The starting design is a nanobody that sits with all three binding loops against a helical face of its target, a rubrerythrin diiron-binding domain-containing protein from Eubacteriales.

Target sequence: MDNKKGLVITNRDRVLRAWQNSTELVRDYQAYAHEIDDKELASLFAQYAEDEAFHASKLLELLL

Starting design: EVQLVESGGGVVQPGGSLRLSCAASGFSIAVLGMYWYRQAAGIERELIASISQDGKTDYVDSVKGRFTISRDNSENTMYLQMNSLRAEDTGLYYCATYNIFDPRGTLVWGQGTLVTVSS

In the CDR1 loop, Phe27 rests against target Gln30 and Ser28 against target Glu50, while Val31 meets target Glu50, Ala53 and Phe54 and makes a backbone hydrogen bond to target Ser57. In CDR2, Gln53 touches target Phe54 and hydrogen-bonds to Ser57. CDR3 contributes Ile100, Phe101 and Pro103. Numbering is sequential along each chain, with no antibody scheme.

Nothing is measured in a lab: structures and outcomes alike are computed predictions. Each candidate carries substitutions in the binder and is compared with the template, the best design so far.

Q: Val31 holds the contacts just described, Asp102 grazes target Trp19 and Leu60, and Pro103 leans on that tryptophan. What follows from changing valine 31 to threonine, aspartate 102 to leucine and proline 103 to methionine?

A: The candidate is predicted to bind more weakly and is set aside. It cannot be placed reliably on the target, and this comparison singles out none of the substitutions.

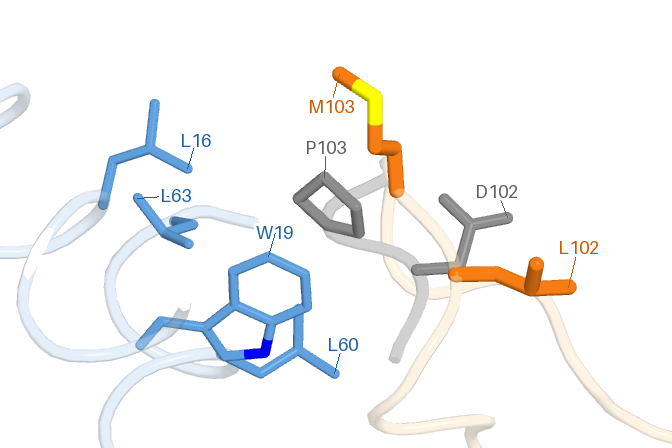
Proline 103 to methionine and aspartate 102 to leucine are overlaid on the template's pose, with old side chains gray, new ones orange and target Leu16, Trp19, Leu60 and Leu63 blue. In every panel, a dashed line is a polar contact in that particular model; some don't hold up in repeat predictions, and the text doesn't count them.

Q: Ile100 lies against target Ala53 and Ser57, and its backbone hydrogen-bonds to target Trp19. How does isoleucine 100 to serine fare?

A: Predicted affinity is lower, and the template stays. The pose is uncertain, but small, polar serine probably leaves empty the space that isoleucine fills.

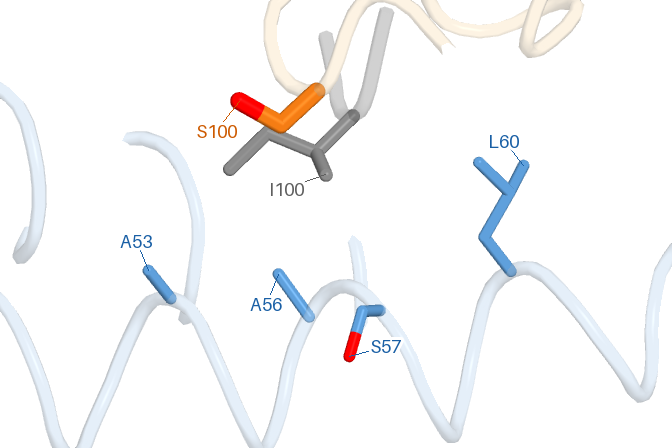
Isoleucine 100 to serine is overlaid on the template's pose beside target Ala53, Ala56, Ser57 and Leu60.

Q: Phe101 covers target Thr23, Val26 and Arg27. What does phenylalanine 101 to glutamate do?

A: It is predicted to weaken binding and is dropped. No dependable pose emerges. Glutamate could in principle pair with the arginine, but that seems a poor exchange for the ring's broad nonpolar surface.

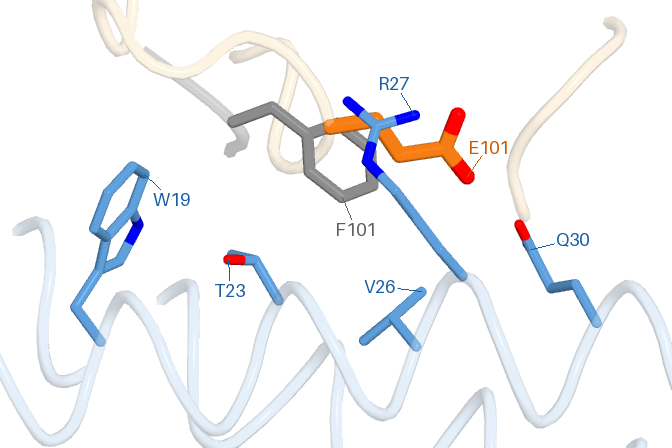
Phenylalanine 101 to glutamate is overlaid on the template's pose among target Trp19, Thr23, Val26, Arg27 and Gln30.

Q: Ala30 has no consistent contact with the target. What comes of alanine 30 to serine?

A: This candidate is predicted to bind more tightly and becomes the template. Ser30 brushes target Phe54, and binder Asp54 gains a salt bridge to target Lys58. The benefit may be indirect, arising from how the loops settle.

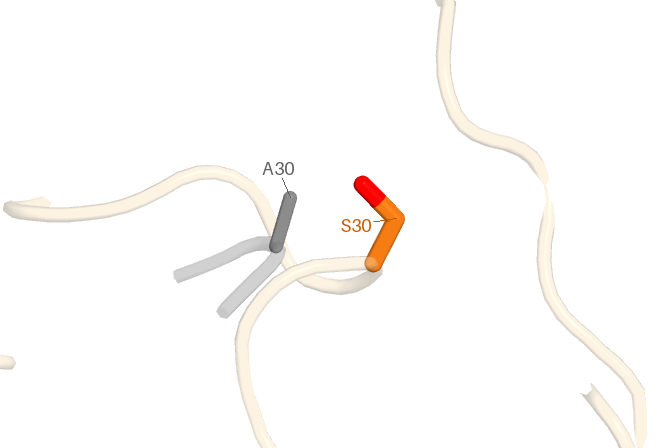
Alanine 30 to serine is shown with no target residue near enough to draw.

Q: Asp102 only skims target Trp19 and Leu60. What is the effect of aspartate 102 to serine?

A: Binding is predicted to be worse, so aspartate stays. Serine keeps the same faint contacts, but the bridge from binder Asp54 to target Lys58 disappears. Aspartate may therefore influence how the whole binder sits.

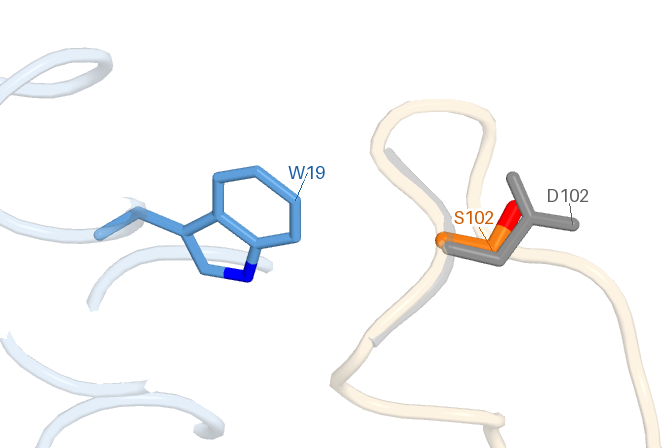
Aspartate 102 to serine appears beside target Trp19.

Q: In this template, Phe27 touches target Val26, Gln30 and Ala53, Ser28 hydrogen-bonds to target Glu50 through backbone and side chain, and Asp102 keeps its light contacts. What about phenylalanine 27 to leucine, serine 28 to tyrosine and aspartate 102 to serine?

A: Together they lower predicted affinity and are not kept. The placement is unreliable. Ser102 is unfavorable alone, and losing the phenylalanine ring or the short serine hydrogen bond may also matter.

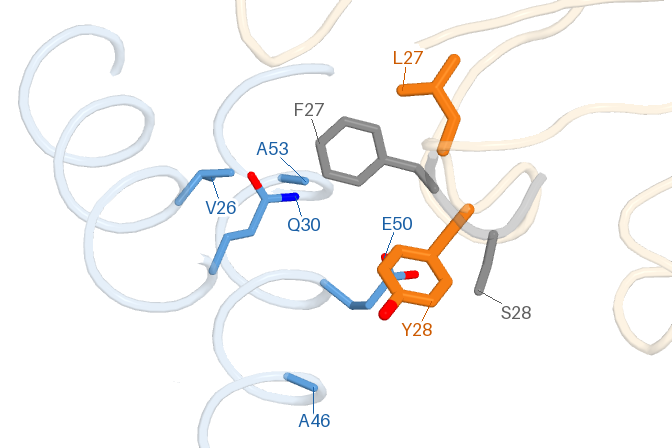
Serine 28 to tyrosine and phenylalanine 27 to leucine are overlaid on the template's pose near target Val26, Gln30, Ala46, Glu50 and Ala53.

Q: Phe27 and Ser28 have those same partners, and Phe101 lies over target Thr23, Val26 and Arg27. How does a candidate with phenylalanine 27 to isoleucine, serine 28 to aspartate and phenylalanine 101 to methionine compare?

A: It is predicted to bind far more weakly and is discarded, with no trustworthy pose. Removing two aromatic rings and putting a negative charge near target Glu50 are both plausible causes.

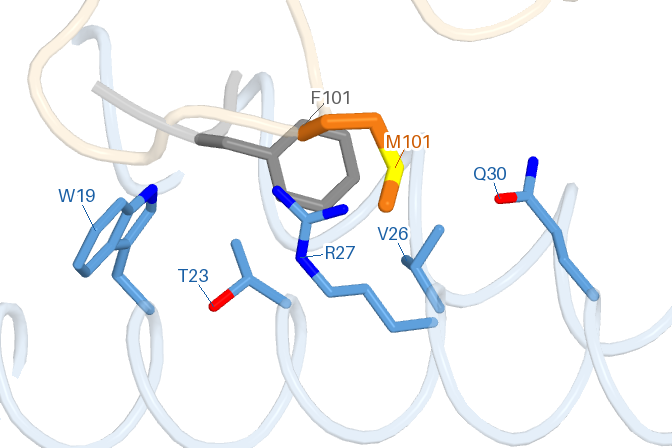
Phenylalanine 101 to methionine is overlaid on the template's pose among target Trp19, Thr23, Val26, Arg27 and Gln30.

Q: Binder Gln53 now lies against target Phe54 and Lys58, hydrogen-bonding to the backbone of the former. What happens with glutamine 53 to tyrosine?

A: Predicted affinity is much lower, and the template stands. The new contacts are uncertain, but a bulky, rigid ring may not fit so close to the helix.

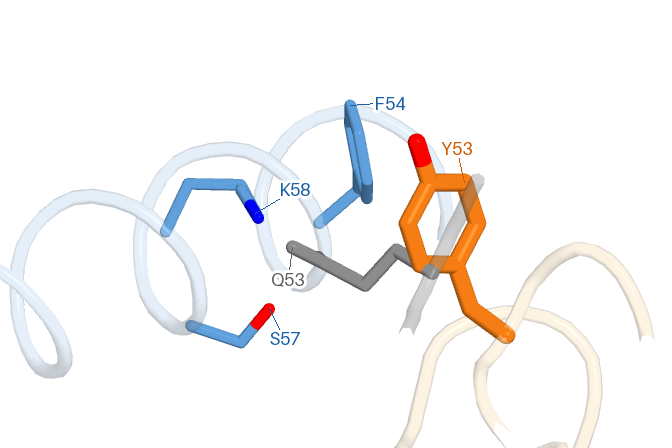
Glutamine 53 to tyrosine is shown with target Phe54, Ser57 and Lys58.

Q: From the same contacts with target Phe54 and Lys58, what does glutamine 53 to leucine do?

A: It is predicted to strengthen binding and joins Ser30 in the template. Leu53 nestles against target Phe54, Ser57 and Lys58. Binder Val31 regains its backbone hydrogen bond to target Ser57, absent in the preceding template, and loses touch with Glu50. Leucine probably suits the aromatic ring and the lysine's hydrocarbon stem without crowding them.

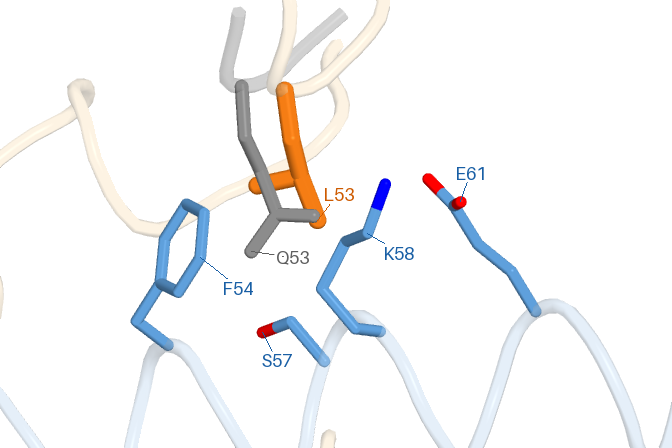
Glutamine 53 to leucine is shown with target Phe54, Ser57, Lys58 and Glu61.

Q: Val31 touches target Ala53 and Phe54 and bonds to Ser57, Tyr98 rests on target Leu60 and Leu64, and Asn99 just reaches Leu60. What results from valine 31 to leucine, tyrosine 98 to phenylalanine and asparagine 99 to valine?

A: The candidate is predicted to bind far worse and is dropped. Its position is unresolved. Leucine might crowd the valine's site, though either CDR3 substitution could also be responsible.

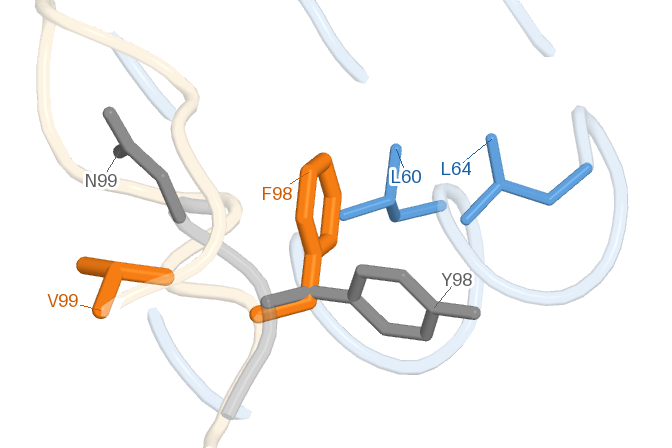
Tyrosine 98 to phenylalanine and asparagine 99 to valine are overlaid on the template's pose beside target Leu60 and Leu64.

Q: Ser28 bonds to target Glu50, Phe101 covers target Thr23, Val26 and Arg27, and Asp102 grazes target Trp19 and Leu60. How do serine 28 to lysine, phenylalanine 101 to tyrosine and aspartate 102 to isoleucine fare together?

A: They are predicted to weaken binding greatly, and none is retained. With no reliable pose, the cause could be a lost serine hydrogen bond, a poorly accommodated tyrosine hydroxyl or the missing aspartate.

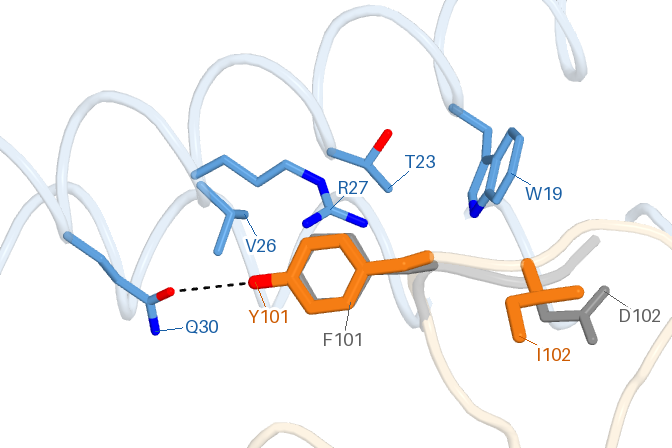
Phenylalanine 101 to tyrosine and aspartate 102 to isoleucine appear with target Trp19, Thr23, Val26, Arg27 and Gln30.

Q: Leu32 makes glancing contact with target Ser57. What is the effect of leucine 32 to isoleucine?

A: Predicted affinity falls sharply, so leucine stays. The placement is uncertain, and the old contact does not explain the loss. Branching nearer the backbone might distort CDR1.

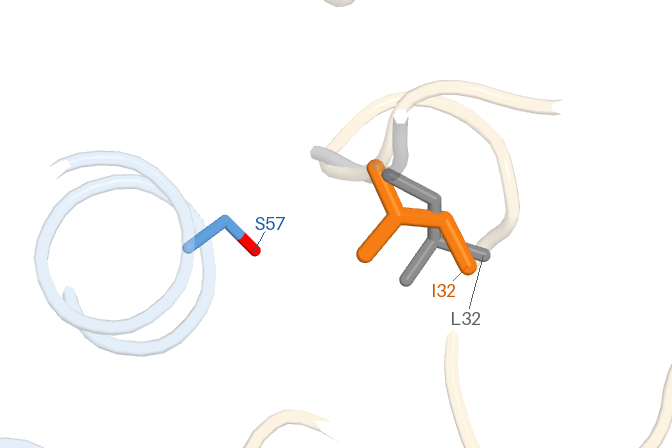
Leucine 32 to isoleucine appears beside target Ser57.

Q: Ser30 brushes target Phe54. What comes of serine 30 to tyrosine?

A: Predicted binding is essentially unchanged, and the template keeps serine. Tyr30 touches Phe54 just as lightly, while binder Ser28 loses a hydrogen bond to target Glu50. The ring apparently finds room but adds little.

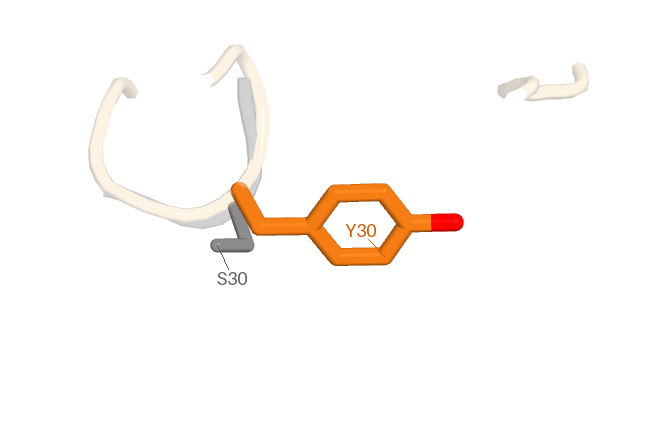
Serine 30 to tyrosine is shown with no target residue near enough to draw.

Q: Val31 sits against target Ala53 and Phe54, its backbone bonded to Ser57. What does valine 31 to threonine do alone?

A: The candidate is predicted to bind much more weakly and is set aside, without a dependable pose. Threonine has nearly valine's shape, so the likely cost is a hydroxyl replacing a methyl in a nonpolar contact.

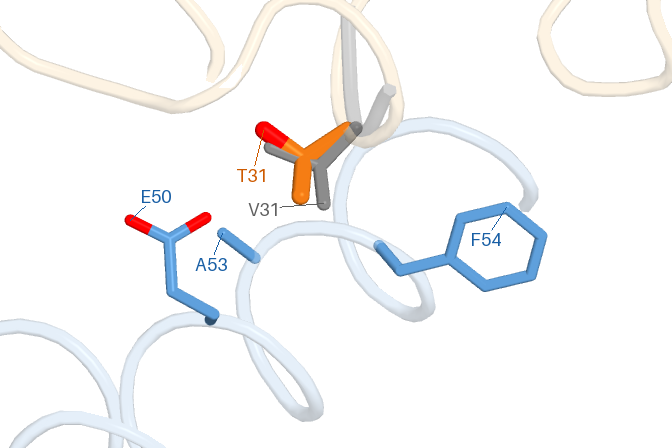
Valine 31 to threonine is shown with target Glu50, Ala53 and Phe54.

Q: Ser30 still only skims target Phe54. How does serine 30 to methionine compare?

A: Binding is predicted to be far worse, and serine remains. The pose is unresolved, and the contacts offer no explanation. Size alone is an unlikely cause, since tyrosine is tolerated.

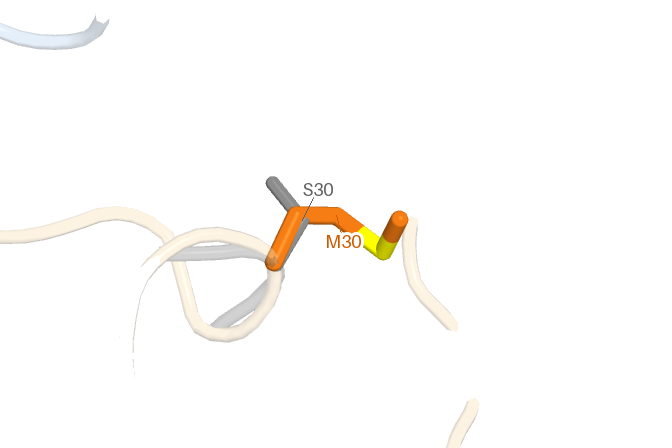
Serine 30 to methionine is overlaid on the template's pose, with no target residue near enough to draw.

Q: Asp102 lies at the fringe of target Trp19 and Leu60. What happens with aspartate 102 to leucine alone?

A: Predicted affinity is far lower, and the template is unchanged. No reliable placement emerges. Since serine is also unfavorable, the carboxylate may help hold CDR3 in shape.

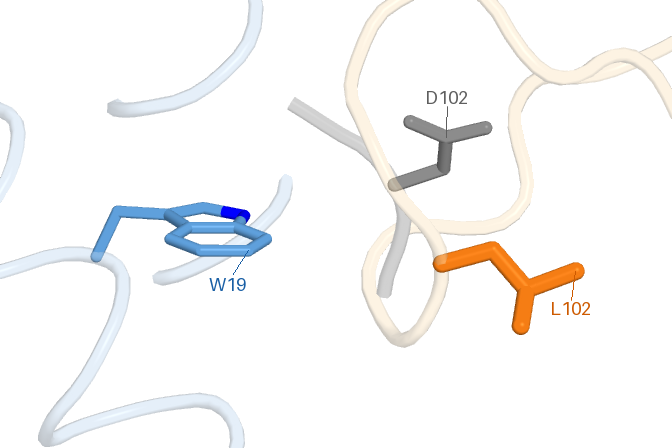
Aspartate 102 to leucine is overlaid on the template's pose beside target Trp19.

Q: Gly33 has no regular target partner, Leu53 meets target Phe54, Ser57 and Lys58, and Pro103 leans on target Trp19. What follows from glycine 33 to lysine, leucine 53 to methionine and proline 103 to methionine?

A: This candidate is predicted to bind better, and all three substitutions are kept. Lys33 forms a salt bridge with target Glu61, Met53 retains leucine's partners, and Met103 reaches target Leu16 as well as Trp19. Binder Asp54 loses its bridge to target Lys58. The new charge pair and wider nonpolar contact may outweigh that loss, but no single substitution can be credited.

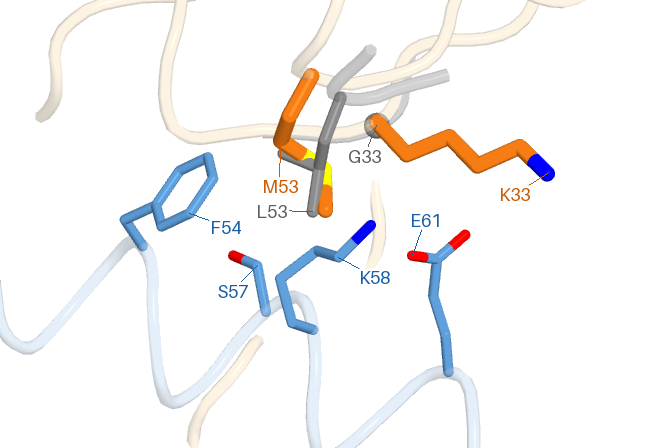
Leucine 53 to methionine and glycine 33 to lysine appear with target Phe54, Ser57, Lys58 and Glu61.

That candidate is the best overall. It differs from the start by Ser30, Lys33, Met53 and Met103, has a confidently modelled interface and is predicted to bind far more tightly.

Final design: EVQLVESGGGVVQPGGSLRLSCAASGFSISVLKMYWYRQAAGIERELIASISMDGKTDYVDSVKGRFTISRDNSENTMYLQMNSLRAEDTGLYYCATYNIFDMRGTLVWGQGTLVTVSS

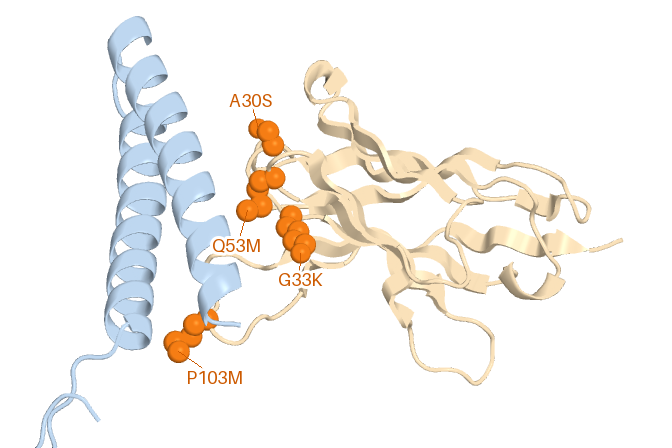
The final complex shows the target in pale blue, the binder in pale orange and side chains that differ from the start as orange spheres.

Against this target, the predictions favor a largely nonpolar interface. It is carried by binder Val31 and Ile100 around target Ala53 and Ser57, aromatic Phe27 and Phe101 around target Val26, and Tyr98 on target Leu60 and Leu64. Binder position 53 suits a nonpolar side chain without a ring, and Ser28 supplies hydrogen bonds to target Glu50. Lysine at 33, facing target Glu61, and methionine at 103, over target Leu16 and Trp19, are supported only as a set with Met53.

The predictions also favor keeping binder Leu32 and Asp102, and serine or tyrosine at 30, despite their faint contacts. They argue against methionine at 30, tyrosine at 53, and polar or charged replacements at 31, 100 and 101.